Q: What surface of the target does this minibinder cover? The target is a rubrerythrin diiron-binding domain-containing protein from Thermodesulfobacteriota, possibly just one domain of it.

Target: MDMFEFSIQMEKDAESLYRKMADEAPVEGIKKVLLMLAEDEVHHRVAIENLQKKLDVDPAPGTALDIKTVFDEMKDDKELTNISVDAVEDYQKAVEIEKRGMEFYQEKFSEADDPTSKKLFELLMKQETYHLRTVENLLEMVQNPSWWVENAEFNPTDSNSY

Starting binder: SSSSAALAAIMLEFAREQLVDEFESRYPGLDLDEFLERLERAESLEEAREIIRAEVRRMREEFGIDPDDLFYFILQALVFYRFAEELREARRRQ

Structure prediction before any mutation:
Amino acid sequence: MDMFEFSIQMEKDAESLYRKMADEAPVEGIKKVLLMLAEDEVHHRVAIENLQKKLDVDPAPGTALDIKTVFDEMKDDKELTNISVDAVEDYQKAVEIEKRGMEFYQEKFSEADDPTSKKLFELLMKQETYHLRTVENLLEMVQNPSWWVENAEFNPTDSNSY
Amino acid sequence: SSSSAALAAIMLEFAREQLVDEFESRYPGLDLDEFLERLERAESLEEAREIIRAEVRRMREEFGIDPDDLFYFILQALVFYRFAEELREARRRQ
Repeated sequence: MDMFEFSIQMEKDAESLYRKMADEAPVEGIKKVLLMLAEDEVHHRVAIENLQKKLDVDPAPGTALDIKTVFDEMKDDKELTNISVDAVEDYQKAVEIEKRGMEFYQEKFSEADDPTSKKLFELLMKQETYHLRTVENLLEMVQNPSWWVENAEFNPTDSNSY
Repeated sequence: SSSSAALAAIMLEFAREQLVDEFESRYPGLDLDEFLERLERAESLEEAREIIRAEVRRMREEFGIDPDDLFYFILQALVFYRFAEELREARRRQ
């Protein structure tokens, strides 16, 4: 699988994980954030697909691989996404996926010579880094729920702050 | 390394832009500059939380911010703080 197909699959896996986590989210505010992250992954995937189409008109030499073989290798990554669910484990997995995405797009940004590709990879690197910090904060909240419960104004559906 | 401080500075500015673009455009008259300057200088998570809590109360009382947006604002503000903390740490290593 070439880098576009690998990154597209990575974004799909991230989207699926975030939607699962949103279905299980304990509060509406967390659910909303997780659904927004899932939508961002959709936007990332679409942007990568569009770049792939432009480069197929003038493709870089030596980047083509046997798609079937590379796709089979990505199935092993899907096995990592099938871990039996503890909410904390899902957030930890999301952190790892975002770290991998951040590192991947940072590498692709440094390697890219085409201005369009370089601009996209820079944006994706920034967004994955932002997502990483967001999920790290969510993980901390899930692990320390007493902090969030005591701060009712962090949950706008809680009327105690009036 | 010096590239670590540069990345943290880039991400801090990106996080600032995310907050400003999302909330100032949605709530006319809202100005987050002073809040973000104070938050950038916070020296602990506990201090950052207090600054954010005060700003949430001000936004709710003065701008009638949509309750559904408050949690998202808090989370984005915490991301901004983490990049500010990372920048300070990176600069101390230099």

A: It covers a mostly helical surface. Binder helix 1 lies against target K126, T129 and Y130, while helix 4 spans hydrophobic residues such as V33, L138 and M141 and a polar patch around R133. All structures and outcomes here are computed, not measured.

Q: Call the best design so far the template. Which way does F71->L/I74->V shift affinity?

A: Neither way; predicted affinity is about the same, so the template stays. Binder L71 keeps target G29 and I30 but loses V33 and M141, and V74 still meets target F154. Smaller hydrophobic side chains seem tolerable here.

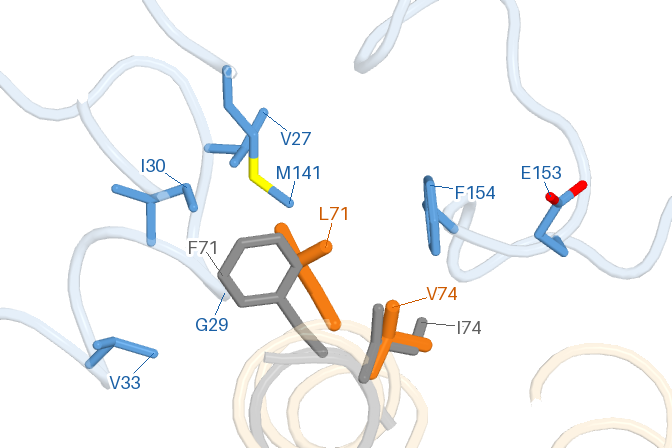
F71->L/I74->V near target I30, V33 and F154, with old side chains gray, new ones orange and target residues blue. Here and below, any dashes link polar atoms that lie close in one sampled model; a bond that most other predictions lack is treated as absent in the text.

Q: Does R49->D/L75->F bind better or worse than the template?

A: Worse, by prediction, and the variant has no reliable docked position. In the template, R49 touches target W147, and L75 nestles among target V33, T134, N137 and L138. A ring may crowd that site, though either substitution could be responsible.

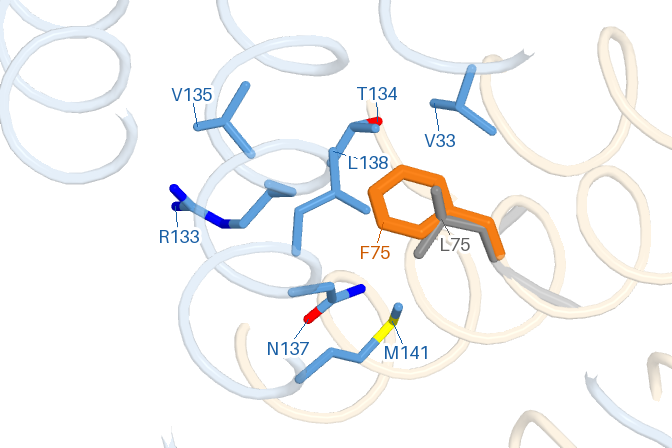
L75->F near target V33, T134, N137 and L138, with the variant overlaid on the template's pose.

Q: Should I prioritize M11->G/F14->Y?

A: No; predicted binding falls sharply, and the model cannot place the binder with confidence. M11 and F14 normally cover the target stretch from K126 to Y130. Glycine removes a side chain and can loosen a helix, while tyrosine adds a hydroxyl that may be hard to bury.

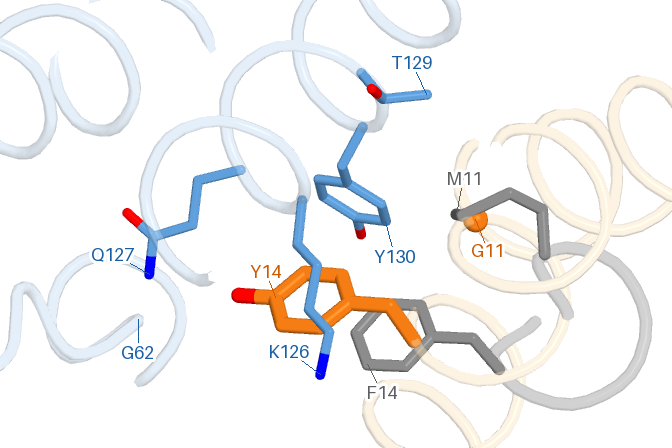
M11->G/F14->Y beside target K126, Q127, T129 and Y130.

Q: Predict the effect of L7->F/R82->D.

A: Affinity likely rises, and this becomes the template. L7 had no stable contact, whereas F7 reaches target M125 and T129. D82 gives up a salt bridge to target E136 but keeps the hydrogen bond to N137 and removes a positive charge beside R133. Added packing and reduced repulsion could both help.

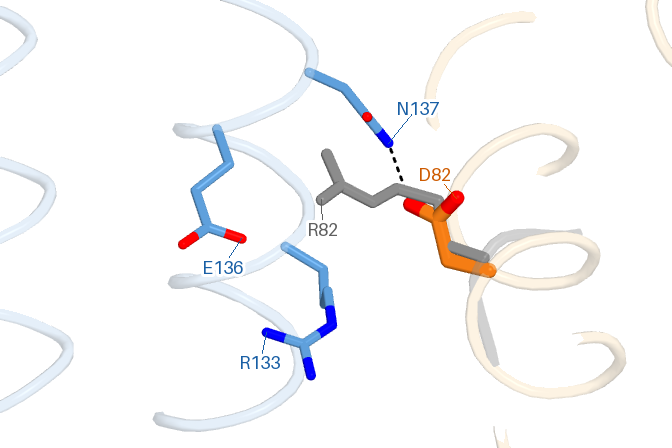
R82->D beside target R133, E136 and N137.

Q: Is R60->P/E86->Q better or worse?

A: Neither; predicted binding is about level, and the template stands. P60 loses a hydrogen bond to the backbone of target E153, and Q86 loses the salt bridge to R133, while binder R53 gains contact with F154. Neither lost interaction looks indispensable.

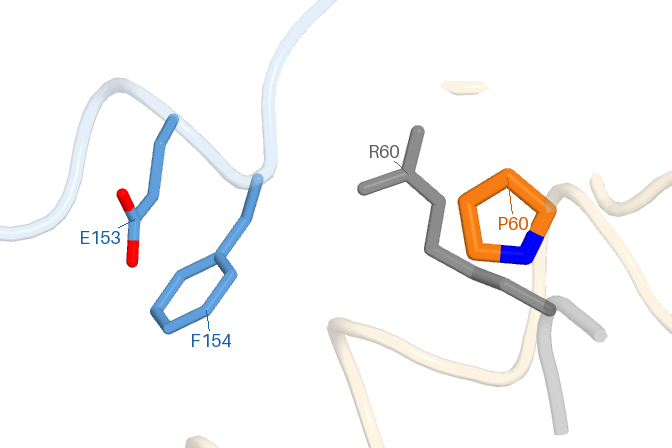
R60->P near target E153 and F154.

Q: Does A15->F/R49->K deserve priority?

A: No; binding is expected to drop steeply, with no dependable pose. Binder A15 sits against target Y130, where a ring may not fit. K49 keeps the charge of the arginine that touched target W147 in the starting design, so it seems milder, but the two effects cannot be separated.

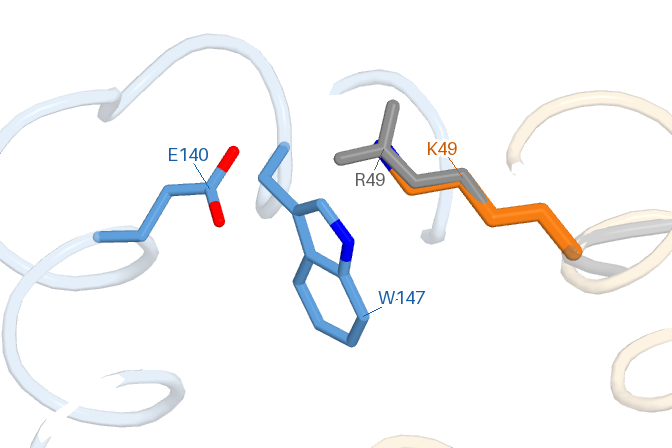
R49->K near target E140 and W147, with the variant overlaid on the template's pose.

Q: Where does R53->Q/E86->L move affinity?

A: Downward, in the prediction. Residue 53 shifts from target E153 to F154, and L86 cannot pair with R133. Binder L78 gains target W147, but the F7 contact with M125 and the R57 salt bridge to E153 disappear. Since Q86 was tolerated, losing the charge at 86 is probably not the whole explanation.

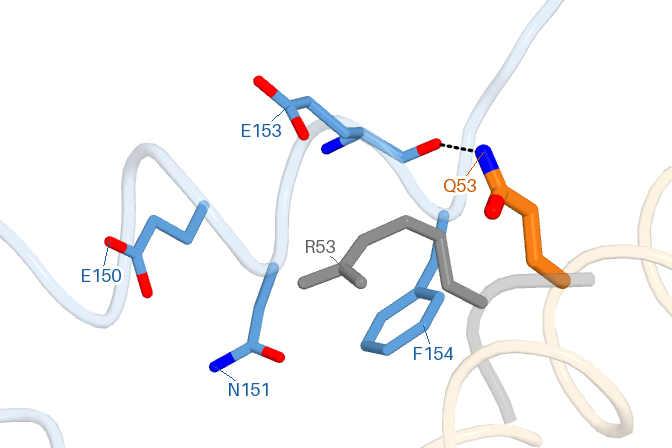
R53->Q near target E150, E153 and F154.

Q: Would F71->K/F83->Y bind better or worse?

A: Far worse, the model predicts, and its placement is uncertain. Template F71 fills a hydrophobic pocket that includes target I30, V33, L138, M141 and W148, probably a costly place to bury lysine's charge. Y83 also adds a hydroxyl where F83 rests against target T129 and R133.

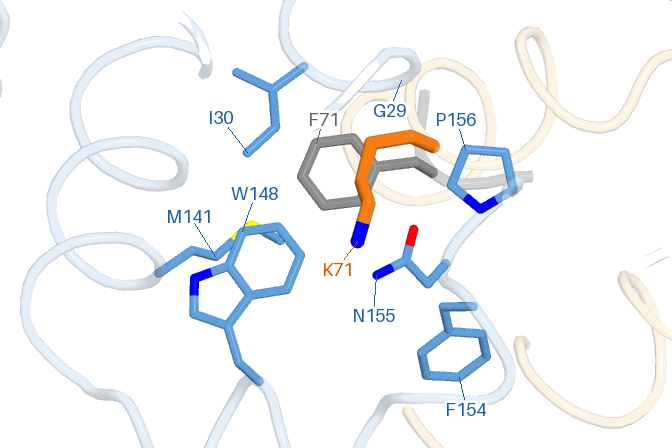
F71->K among target I30, M141, W148 and F154.

Q: Should I prioritize I74->H/E86->D?

A: Yes; predicted binding rises, making this the new template. H74 retains target F154 and adds W147, plausibly because its flat ring suits aromatic neighbors. The shorter D86 preserves the R133 salt bridge. Binder F71 also gains W147 and F154, and D82 settles against R133, although R57 loses its pairing with E153.

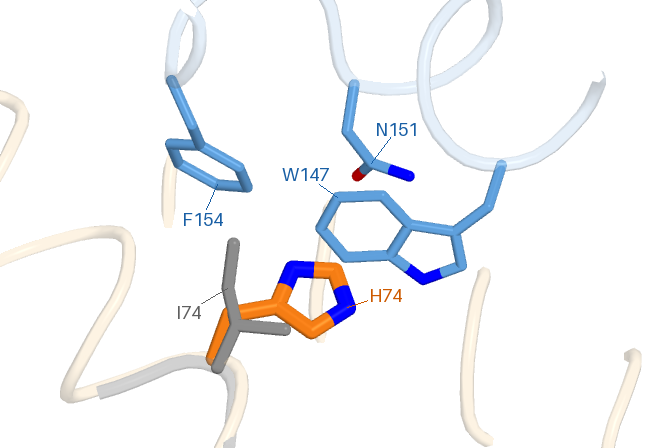
I74->H near target W147 and F154, with the old binder overlaid on the new pose.

Q: Which direction does F71->N/D82->L take affinity?

A: Likely far downward, with no trustworthy pose. Small, polar N71 seems a poor filler for the hydrophobic pocket, and L82 cannot make the side-chain hydrogen bond that D82 offers target N137. Either mismatch could explain the fall.

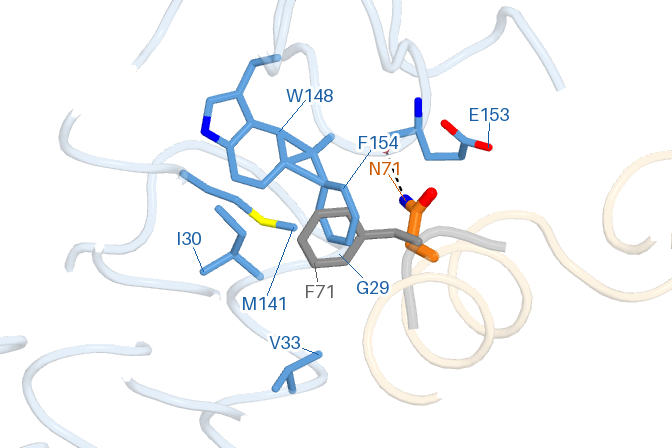
F71->N among target I30, V33, M141 and W148.

Q: I'm considering Y72->L/R93->A. Better or worse?

A: Better, as modelled, and it takes over as template. L72 keeps target M36 but lets go of V33, and binder Q76 loses its hydrogen bond and packing with target Y130. Residue 93 has no lasting contact in either form. These contacts do not explain the gain.

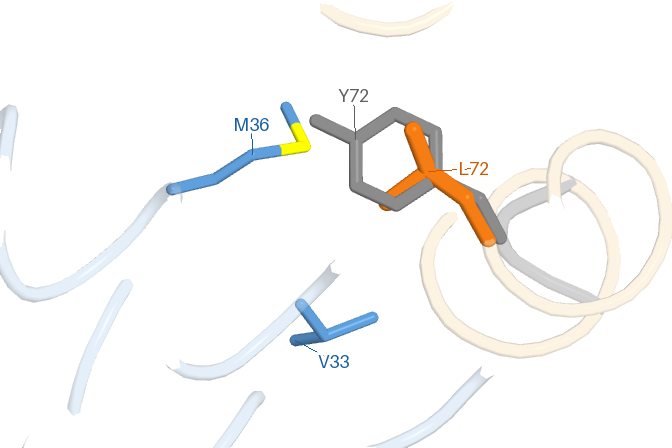
Y72->L beside target V33 and M36.

Q: Is H74->N/D86->Y one to prioritize?

A: No; predicted binding falls. N74 loses target W147 and only grazes F154, while Y86 gives up the R133 salt bridge with nothing in return. Asparagine probably offers those aromatic residues less useful surface than histidine, isoleucine or valine does.

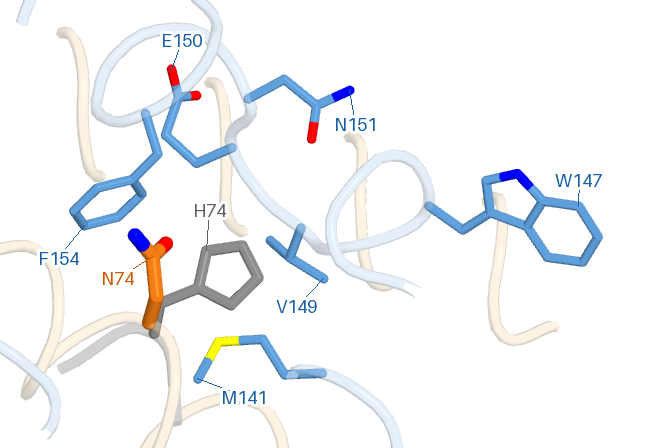
H74->N near target W147 and F154.

Q: How does L70->A/L75->F shift affinity?

A: Sharply downward, by prediction. A70 no longer reaches target F154. F75 keeps N137 and L138 but trades V33 and T134 for M141. Binder Q76 regains its hydrogen bond to Y130, yet F71 loses L138 and H74 loses W147. Both variants carrying F75 decline, suggesting that the ring disturbs this closely fitted region.

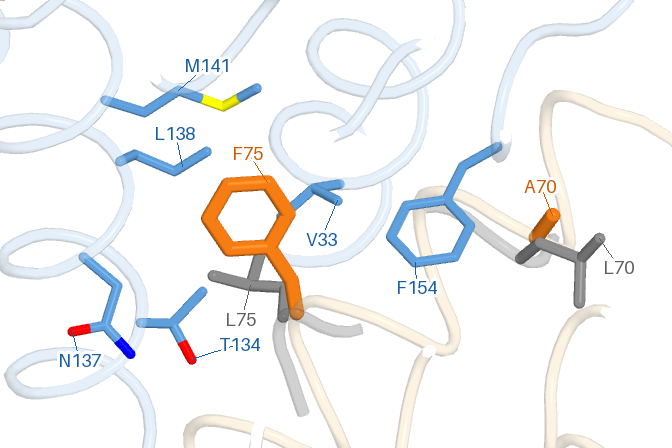
L70->A/L75->F near target V33, L138, M141 and F154.

Q: Does F14->W/D86->Y bind better or worse?

A: Much worse, in the model. W14 still touches target K126, Q127 and Y130, but binder A15 loses Y130 and V56 loses F154. Y86 again forfeits the salt bridge. The fall exceeds that of the earlier Y86 variant, hinting that the larger ring at 14 unsettles the fit.

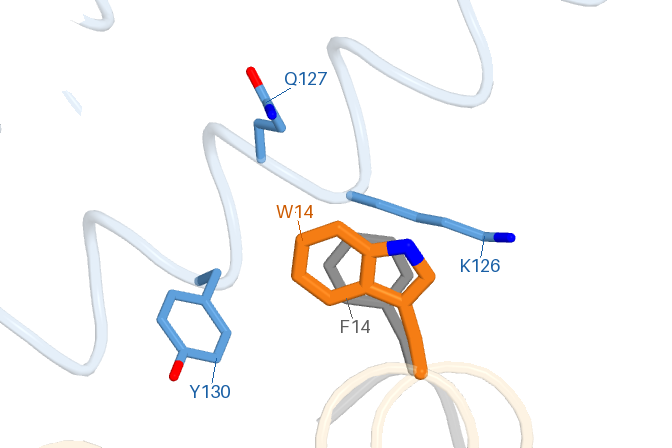
F14->W beside target K126, Q127 and Y130, with the old binder overlaid on the new pose.

Q: Should E22->R/D86->L go on my list?

A: No; binding is expected to weaken. Residue 22 only brushes target M36 either way. L86 loses the R133 salt bridge, although binder Q76 recovers its hydrogen bond to Y130. Position 86 is the likelier cause, since every variant with leucine or tyrosine there declines.

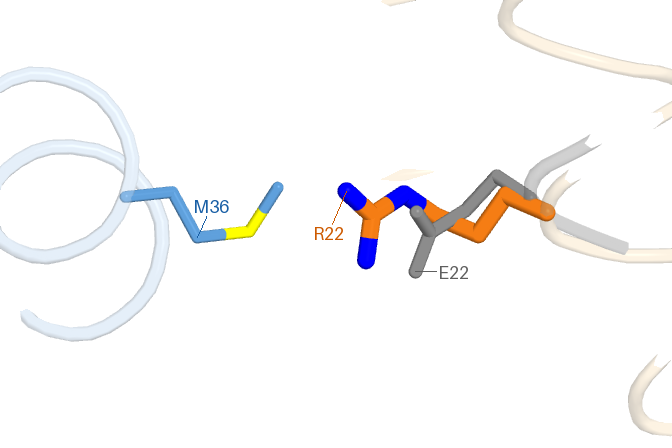
E22->R near target M36.

Q: Predict the shift for I10->E/A15->E.

A: Affinity likely drops a long way. E10 forms a salt bridge with target K126 but lies near the like-charged E122, and E15 puts a carboxylate against Y130. Binder F7 gains K126 and R49 touches W147, but F14 loses K126 and Q127, and Q18 loses Y130. The new charges seem to disrupt helix 1's packing.

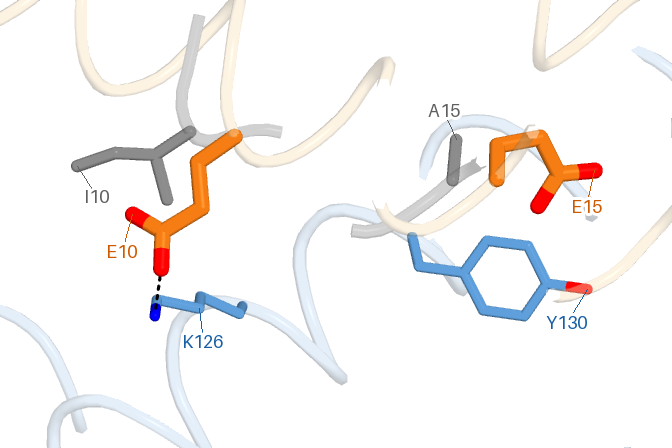
I10->E/A15->E beside target K126 and Y130.

Q: Which design is best overall?

A: The one carrying L7->F/Y72->L/I74->H/R82->D/E86->D/R93->A. Its predicted binding is far better than the starting binder's, and its interface is modelled with confidence.

Final binder: SSSSAAFAAIMLEFAREQLVDEFESRYPGLDLDEFLERLERAESLEEAREIIRAEVRRMREEFGIDPDDLFLFHLQALVFYDFAEDLREARRAQ

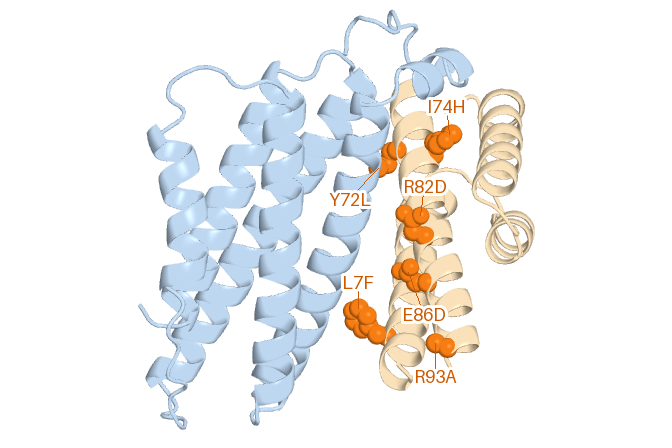
The final complex, with the target pale blue, the binder pale orange and side chains that differ from the start as orange spheres.

Q: What does this target want from a binder?

A: The predictions favor a hydrophobic core on helix 4: phenylalanine at 71 in the pocket around target I30, V33 and M141, with leucine tolerated, and leucine at 75. Binder L70 and H74 cover target F154, H74 also meets W147, and L72 meets M36. On helix 1, they favor F7, I10, M11, F14 and a small A15 along the target stretch from M125 to Y130, with V79 and F83 adjoining from helix 4. Near target R133 and N137, they favor aspartate at 82 and an acidic or at least polar residue at 86.

They disfavor charged or polar side chains at 71, asparagine at 74, a ring at 75, larger rings at 14, bulk or charge at 15, and leucine or tyrosine at 86. Because every variant pairs two substitutions, these preferences are inferences rather than isolated effects.